Substitutions in a nanobody directed at a COG4 domain protein

The target was the conserved oligomeric Golgi complex subunit 4 C-terminal domain-containing protein from Spiruromorpha, possibly just one domain of it: MFFQIFLTALNNVRASAECTKALKKGLLEDFEKHLTEVSELEKGKLENAVSQLDDLVRKFDSSANIGVDKLCTAVFRPKLKPVMELYLNVTHTPSESEFADFEAEDPFMDNFIATLDRQLAAFEPLLVPVNYQELLVVVCAEVSMQFERVIMKNVYNRLGGLQLDKDFRSLSSYLTNIAGWVVREKCTRLSQIVSIINVDSVAEAEECFHQLQHHNLMLTSDEAMKLLALRIDLPSDAIKNASF

The starting binder was a nanobody of 125 residues: QVQLQESGGGLVQAGGSLRLSCAASGRTHTIRYIGWFRQAPGKEREFVAAIGQYTSSKKYVDSVKGRFTISRDNSKNTVYLEMNSLKPEDTAVYYCGAIDLQSTSYNKVEGVAYWGQGTQVTVSS

Co-folded model of the target and the binder:
Amino acid sequence: MFFQIFLTALNNVRASAECTKALKKGLLEDFEKHLTEVSELEKGKLENAVSQLDDLVRKFDSSANIGVDKLCTAVFRPKLKPVMELYLNVTHTPSESEFADFEAEDPFMDNFIATLDRQLAAFEPLLVPVNYQELLVVVCAEVSMQFERVIMKNVYNRLGGLQLDKDFRSLSSYLTNIAGWVVREKCTRLSQIVSIINVDSVAEAEECFHQLQHHNLMLTSDEAMKLLALRIDLPSDAIKNASF
Amino acid sequence: QVQLQESGGGLVQAGGSLRLSCAASGRTHTIRYIGWFRQAPGKEREFVAAIGQYTSSKKYVDSVKGRFTISRDNSKNTVYLEMNSLKPEDTAVYYCGAIDLQSTSYNKVEGVAYWGQGTQVTVSS
């Protein structure tokens, strides 16, 4: 199977980086045993050889990272996209009755997380730990981008904003559990998008945007305006006059 | 791979209250629900309540609705069952159970992947 050959090659490239590191370590240990007897010319040859080994490690790691990225774009992106797009089939302007139904039976995110976990778990035994960790990082970024796209295709009332915040918190919790600290970096923009939509008023959105300016703001004023405009329950004139 | 540790059981008079705790450790990212089940003497283990690991979903068996409240402290990986207005019929060993992310069921004993040791709750009349 060509796919299994690809995964084996990906693991072998990472193993080649480790072998190269081991060769470098052995070379340096041999040099240290003979340090007092080594000429200036020999020191220069050692430094050049170490530099070449470092370059080779970087090339192996870069090739592996490119391969992991291709795995994400070729396998994960197309499999996740139709599942993420089911978010479009859930109302984001729920009535109070519909919102209560959502609390009893989660309309989307519970199933999305289960699907994502199943797809990731299938690869955990097939990849060396470094490759699997890199896969988790690139898939986190992919999921964040896909969720942003479907968020932008919906309109919201206040309860829809609350449900969106709950959905984001659920997803973020799962991603943090599997990929750790890096999730904060990869989901910063998504967090800010959700914060702007999940407000009680236009004034709160303005305050939120201004506070974000002190915390690595990743949204333009135009983007913040477009996001707030997704809230169909907020006064259109207040939105048009918002100061971002 | 998941370890569950219950605490908080004891003896209480009818109408009283108890709070059970279930601390989870290990590979908790694989869990969909943490649930409470109970087993009275001579009876089968039955579902009581469950809470979603990642969602805000809270589920209860009808006989405890309004009296029991399930909650989670994510910072401690701990699930709580607040039991109020206790009745002698609530007397049982209470078990914490972890239900896998791939399970479609939250209320079936067969769907629980990992069990705690259980904690005794006795409600005197």
């Amino acid at each position: 199977m060509f796919f299994q050959i690809f995964l084996t090659a990906l693991n072998n490239v990472r193993a080649s980086a480790e072998c190269t590191k081991a060769l470098k370590k052995g070379l340096l240990e041999d040099f240290e045993k003979h340090l007092t007897e080594v000429s200036e010319l020999e020191k220069g040859k050692l430094e050049n050889a170490v530099s070449q080994l470092d370059d080779l490690v970087r090339k192996f790691d870069s090739s592996a990272n490119i391969g992991v990225d291709k795995l994400c774009t070729a396998v994960f992106r197309p499999k996740l996209k139709p599942v993420m797009e089911l978010y479009l089939n859930v109302t984001h302007t729920p009535s109070e009755s519909e919102f209560a139904d959502f609390e009893a039976e989660d309309p989307f995110m519970d199933n999305f997380i289960a699907t994502l976990d199943r797809q990731l778990a299938a690869f955990e035994p097939l990849l060396v730990p470094v490759n699997y960790q890199e896969l988790l990082v690139v898939v986190c970024a992919e999921v964040s981008m896909q969720f942003e796209r479907v968020i932008m295709k919906n309109v919201y009332n206040r309860l829809g904003g609350l449900q969106l915040d709950k959905d984001f918190r659920s997803l973020s919790s799962y991603l943090t559990n599997i990929a750790g600290w890096v999730v904060r970096e990869k989901c910063t923009r998504l967090s800010q998008i959700v914060s702007i939509i999940n407000v009680d008023s236009v004034a709160e959105a303005e305050e939120c945007f201004h506070q974000l300016q002190h915390h690595n703001l990743m949204l333009t004023s135009d983007e913040a305006m477009k996001l707030l405009a997704l809230r169909i329950d907020l006064p259109s004139d207040a939105i048009k006059n918002a100061s971002f | 791979q998941v370890q569950l540790q219950e605490s908080g059981g004891g003896l209480v008079q009818a109408g009283g209250s108890l709070r059970l705790s279930c601390a989870a450790s290990g590979r908790t990212h694989t869990i969909r629900y943490i649930g409470w089940f109970r087993q009275a003497p001579g009876k089968e283990r039955e579902f009581v309540a469950a809470i979603g690991q990642y969602t805000s979903s809270k589920k209860y068996v009808d006989s405890v609705k309004g009296r029991f409240t399930i909650s989670r402290d994510n910072s401690k990986n701990t699930v709580y069952l607040e039991m109020n207005s206790l009745k002698p019929e609530d007397t049982a060993v209470y078990y914490c159970g972890a239900i896998d992310l791939q399970s479609t069921s939250y209320n079936k004993v067969e769907g629980v992947a990992y069990w705690g040791q259980g904690t005794q709750v006795t409600v005197s009349s």

Residues are numbered sequentially along each chain, not by an antibody scheme. All the structures and binding effects described here were computed, and none was measured.

The site was mostly helical. On the target, an acidic stretch from Glu103 to Asp110 led into a patch formed by Ile113, Ala114 and Tyr174, with polar and charged residues around it. The binder's Tyr54, in CDR2, and Leu101, in CDR3, both rested on target Tyr174. Its Arg27, Arg32 and Lys59 formed salt bridges with target Glu124, Asp110 and Glu105, respectively. Each variant was made from the best binder so far, called the parent.

With tyrosine 54 changed to asparagine, the binder was predicted to bind far less avidly. The tyrosine had lain against target Ile113, Ser170, Ser173 and Tyr174, hydrogen bonding to Asn177 and, through its backbone, to Ser170. The variant could not be placed reliably, probably because asparagine was too small to cover that surface.

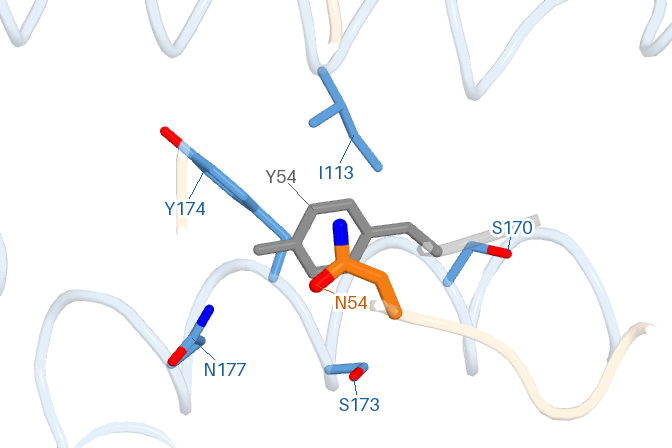
Tyrosine 54 to asparagine, with the old side chain gray, the new one orange, and target Ile113, Ser170, Ser173, Tyr174 and Asn177 blue. Throughout, dashed lines are the polar contacts of just the one model drawn; some don't hold up in repeat predictions, and the text doesn't count them.

Introduced together, threonine 28 to arginine and threonine 55 to tryptophan gave a severely compromised predicted affinity. Binder Thr28 had only grazed target Asn177, whereas Thr55 had sat against target Asp106 and Asp110. No dependable binding mode emerged. Crowding by the tryptophan was a plausible cause, but the two effects could not be separated.

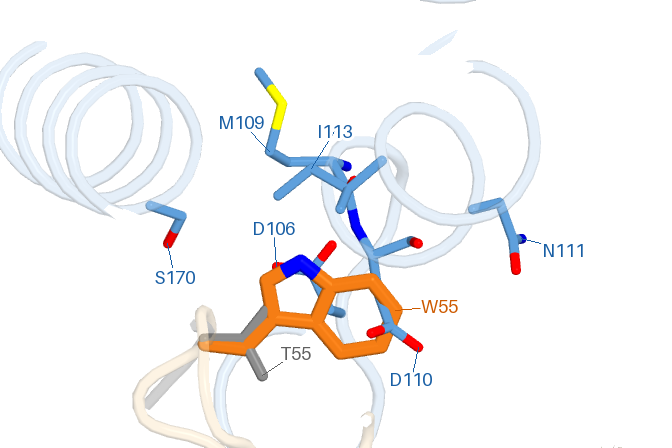
Threonine 55 to tryptophan, laid onto the parent's pose near target Asp106 and Asp110.

When arginine 27 to tryptophan and serine 56 to asparagine were both present, the binder's modelled hold loosened greatly, and its position became uncertain. Binder Ser56 had made only glancing contact with target Lys166, so I would suspect the loss of the salt bridge from Arg27 to target Glu124, which tryptophan cannot form.

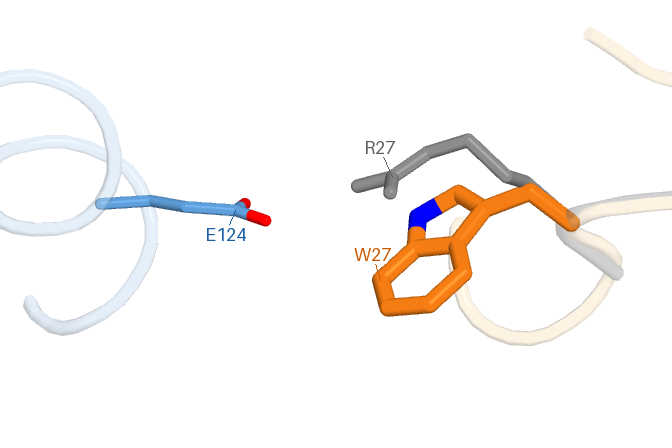
Arginine 27 to tryptophan, laid onto the parent's pose beside target Glu124.

The variant combining lysine 58 to arginine with threonine 104 to aspartate was predicted to perform better than the parent, and replaced it. Binder Arg58 brushed target Glu103 and Ala104, where the lysine had reached only Glu103. Binder Asp104 came just within reach of target Arg118, whereas the threonine had had no lasting partner. Meanwhile, binder Gln102 lost its hydrogen bond to the backbone of target Ala114. An acid near Arg118 may have helped, though neither substitution was tested alone.

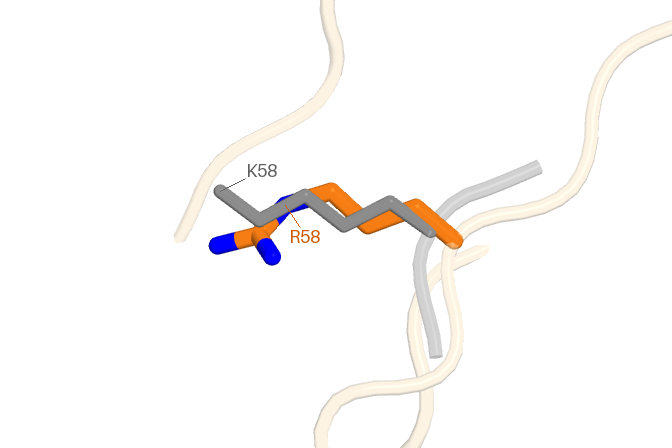
Lysine 58 to arginine, with no target residue near enough to be drawn.

Where tyrosine 54 was changed to proline, computed affinity fell steeply, and no convincing complex formed. Proline lacks both the aromatic ring that met target Ile113 and Tyr174 and a hydroxyl to offer Asn177, and it may also have distorted the loop.

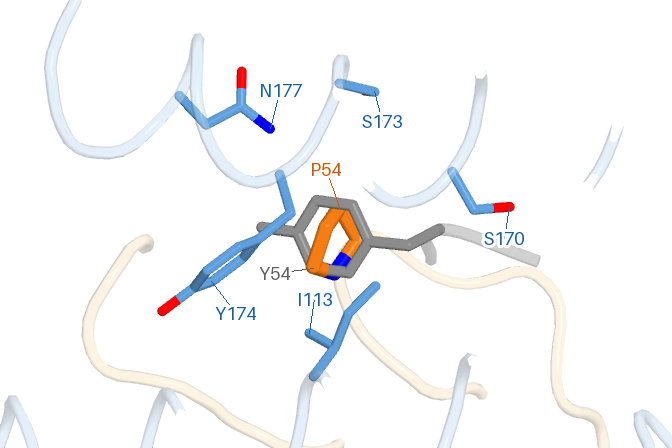
Tyrosine 54 to proline, with target Ile113, Tyr174 and Asn177.

Under tyrosine 54 to glutamate, the modelled interface became much weaker, with no well-defined geometry. A carboxylate would presumably pay heavily to shed its water beside target Ile113 and Tyr174, while replacing little of the ring's surface.

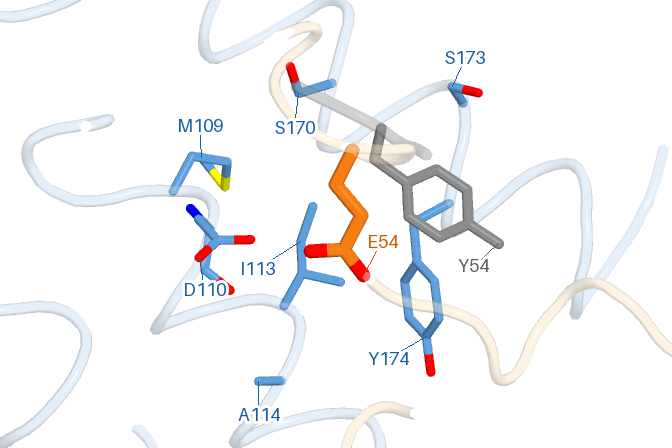
Tyrosine 54 to glutamate, laid onto the parent's pose near target Asp110, Ile113 and Tyr174.

With tyrosine 54 to leucine and serine 57 to leucine, the binder was expected to bind far less avidly. Binder Ser57 had skimmed target Glu103, Ala104 and Asp106, so this pair put a greasy group by an acidic surface as well as removing the ring. The variant had no trustworthy placement, and either change could have contributed.

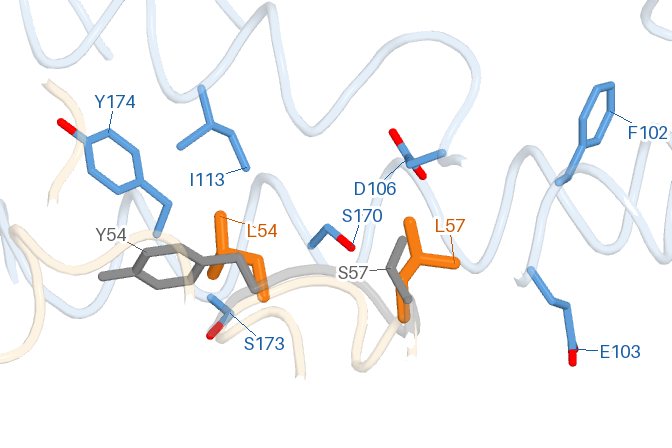
Tyrosine 54 and serine 57 to leucine, laid onto the parent's pose near target Glu103, Asp106, Ile113 and Tyr174.

Introducing serine 57 to threonine improved the predicted affinity, and the substitution was carried forward. Threonine made the same faint contacts with target Glu103, Ala104 and Asp106, so these did not explain the gain. Its branched side chain may have steadied CDR2 while keeping a hydroxyl.

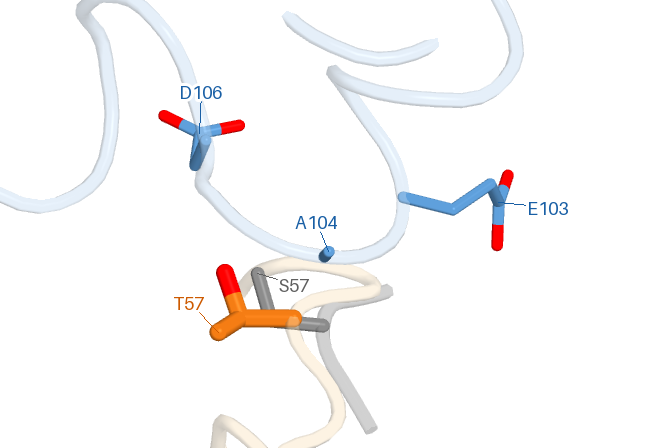
Serine 57 to threonine, with target Glu103, Ala104 and Asp106.

Once glutamine 53 to tryptophan was present, the modelled hold tightened, and this variant became the parent. Neither residue made a persistent contact with the target, but binder Thr57 gained a hydrogen bond to the backbone of target Asp106. The benefit therefore looked indirect, perhaps arising from the shape of the loop.

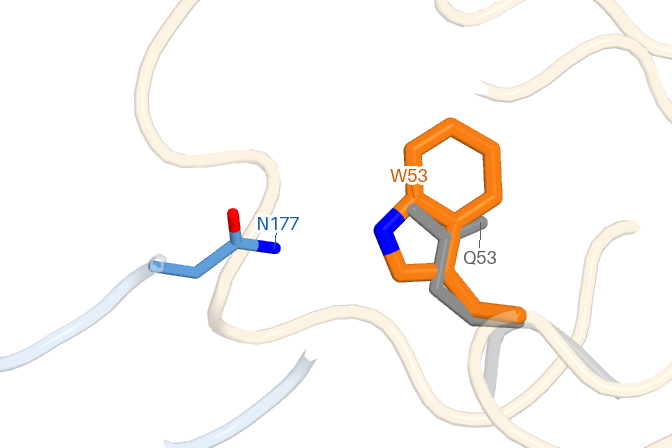
Glutamine 53 to tryptophan, with target Asn177.

The histidine 29 to isoleucine variant was predicted to perform worse than the parent. In CDR1, the histidine had leaned on target Asn177 and Ile178, while isoleucine kept only Asn177. Although more hydrophobic, it lost the hydrophobic partner, suggesting that shape and reach mattered more here.

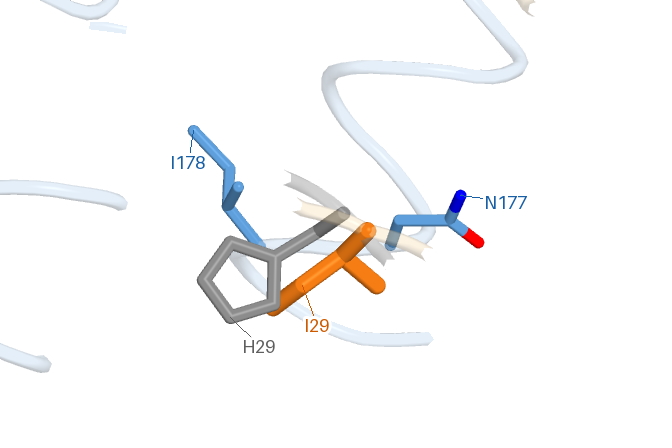
Histidine 29 to isoleucine, with target Asn177 and Ile178.

Where arginine 32 to leucine and tyrosine 54 to phenylalanine were combined, computed affinity dropped sharply, leaving no credible arrangement of the complex. Besides its salt bridge to target Asp110, binder Arg32 had hydrogen bonded to target Asn111 and touched Ala114. Leucine could make neither polar interaction, and phenylalanine lacked the hydroxyl for target Asn177. Whether phenylalanine alone would be tolerated remained open.

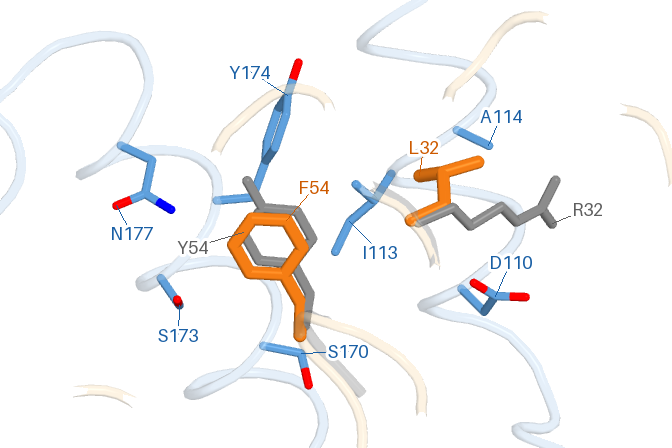
Arginine 32 to leucine and tyrosine 54 to phenylalanine, laid onto the parent's pose near target Asp110, Ile113, Tyr174 and Asn177.

Under tyrosine 54 to leucine alone, the predicted interface became much weaker, and the binder found no settled position. Hydrophobicity was apparently not enough: leucine offered neither a flat ring to target Ile113 and Tyr174 nor a side-chain hydrogen bond to Asn177.

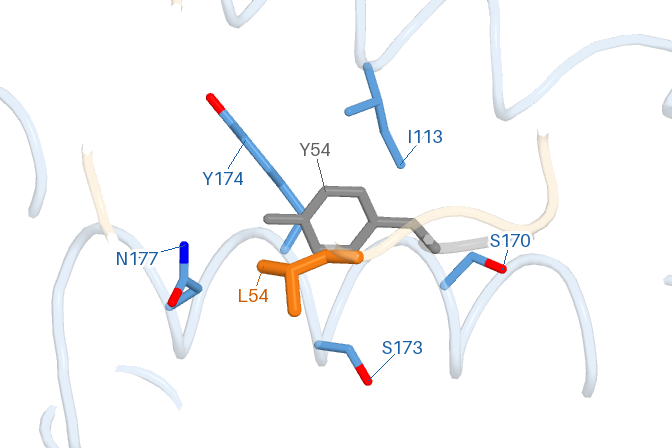
Tyrosine 54 to leucine, with target Ile113, Tyr174 and Asn177.

With leucine 101 changed to proline, the binder was predicted to bind less avidly. The leucine had rested against target Asp117 and Tyr174. Proline kept Asp117 and gained contact with target Ala114 and a backbone hydrogen bond to Arg118, but gave up Tyr174. Hydrogen bonds from binder Arg32 to target Asn111 and from binder Gln102 to target Asp117 also disappeared. These losses seemingly outweighed the gains.

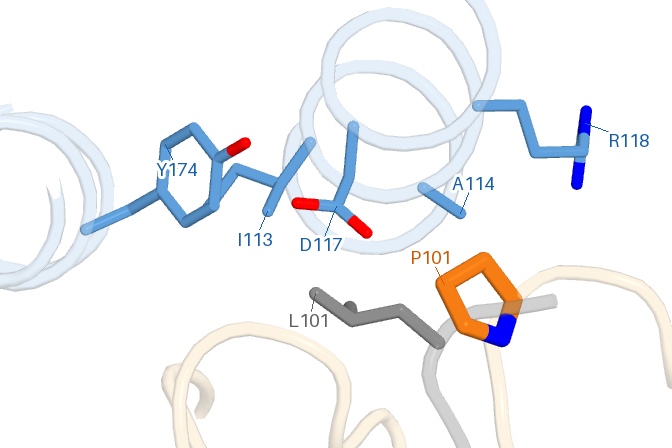
Leucine 101 to proline, with target Ala114, Asp117, Arg118 and Tyr174.

Introduced into the binder, threonine 57 to lysine compromised the computed affinity. Lysine traded the hydrogen bond to the backbone of target Asp106 for one to that of Phe102, lay along target Glu103 and Asp106, and formed a salt bridge with Glu103. However, it also came close to target Lys166. Repulsion there, or the cost of ordering a long side chain, may have outweighed the added contacts.

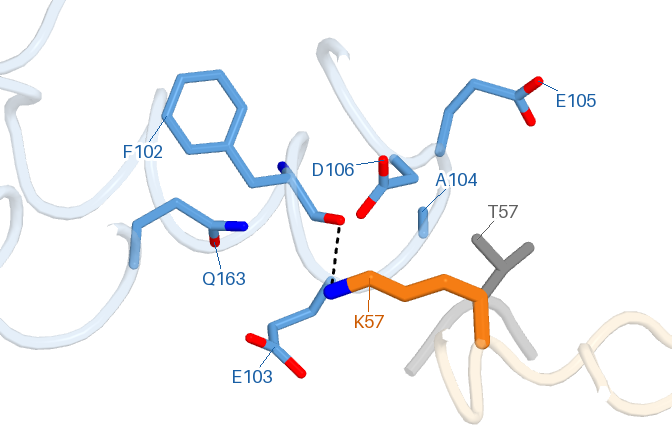
Threonine 57 to lysine, with target Phe102, Glu103 and Asp106.

When arginine 27 to valine was present, the modelled hold loosened greatly, and the binder's orientation became unclear. Short, uncharged valine could not pair with target Glu124. Since this substitution came alone, it argued more directly that the salt bridge was an anchor.

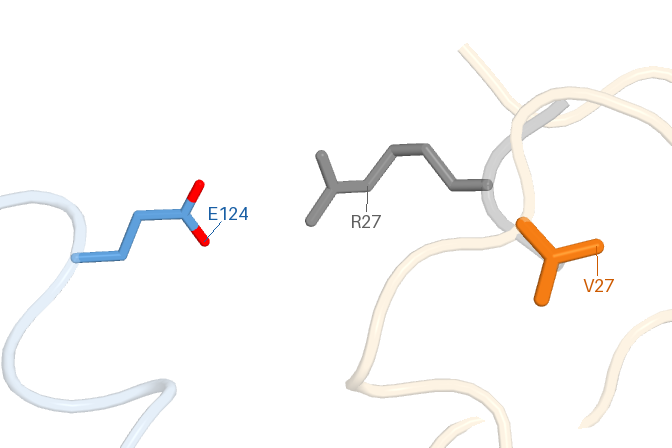
Arginine 27 to valine, with target Glu124.

The threonine 55 to phenylalanine variant was predicted to perform far worse than the parent, and yielded no reliable complex. Together with the earlier tryptophan, it suggested that the space beside target Asp106 and Asp110 was too tight or too polar for a large aromatic group.

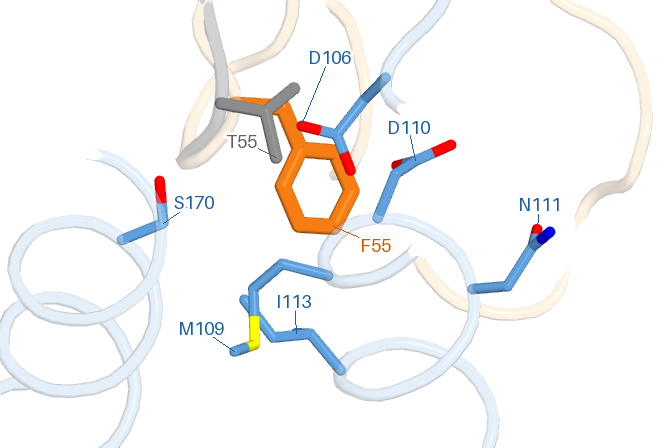
Threonine 55 to phenylalanine, laid onto the parent's pose near target Asp106 and Asp110.

Where aspartate 100 was changed to threonine, predicted affinity climbed, and the substitution was kept. Neither residue engaged the target consistently, but its neighbours in CDR3 gained contacts. Binder Leu101 now reached target Ile113, and the backbones of binder Leu101 and Ser103 hydrogen bonded to target Arg118. Replacing the aspartate may have let the loop settle closer.

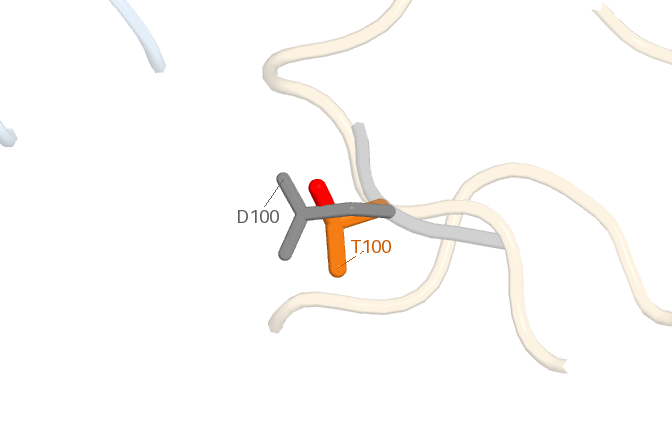
Aspartate 100 to threonine, with no target residue near enough to be drawn.

That variant was the best overall, with a confidently modelled interface and far better predicted binding than the start. It carried Trp53, Thr57, Arg58, Thr100 and Asp104: QVQLQESGGGLVQAGGSLRLSCAASGRTHTIRYIGWFRQAPGKEREFVAAIGWYTSTRKYVDSVKGRFTISRDNSKNTVYLEMNSLKPEDTAVYYCGAITLQSDSYNKVEGVAYWGQGTQVTVSS

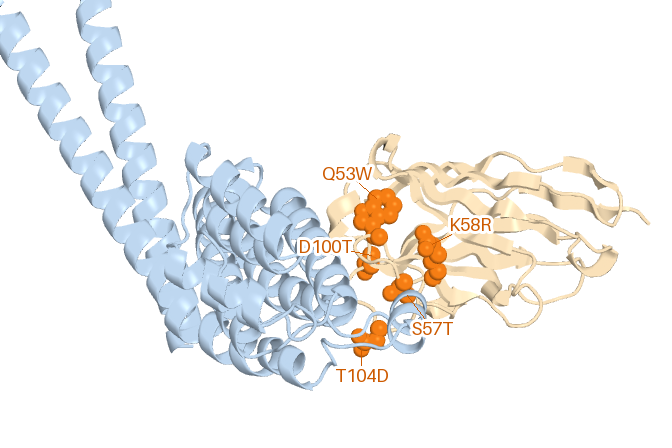
The final complex, with the target pale blue, the binder pale orange and the side chains that differ from the start as orange spheres.

For this target, the predictions favored tyrosine at binder position 54, with its ring against target Ile113 and Tyr174 and a hydrogen bond to Asn177. Around it they preferred leucine at binder position 101, histidine at 29, and small polar threonines at 55 and 57, facing the acidic stretch. They also favored complementary charges. In the final model, binder Arg27, Arg32 and Lys59 paired with target Glu124, Asp110 and Glu105, and binder Asp104 with target Arg118, although only Arg27 was probed on its own. Binder Tyr33 added a hydrogen bond to target Asp110, and binder Arg58 a backbone-to-backbone one with target Glu103.

The predictions disfavored replacing the binder's Tyr54 or Arg27, and placing a bulky aromatic at 55, lysine at 57, isoleucine at 29 or proline at 101. Every predicted gain came from positions that had made little or no contact, so the favored approach was to keep the aromatic and charged anchors and adjust the loop residues beside them.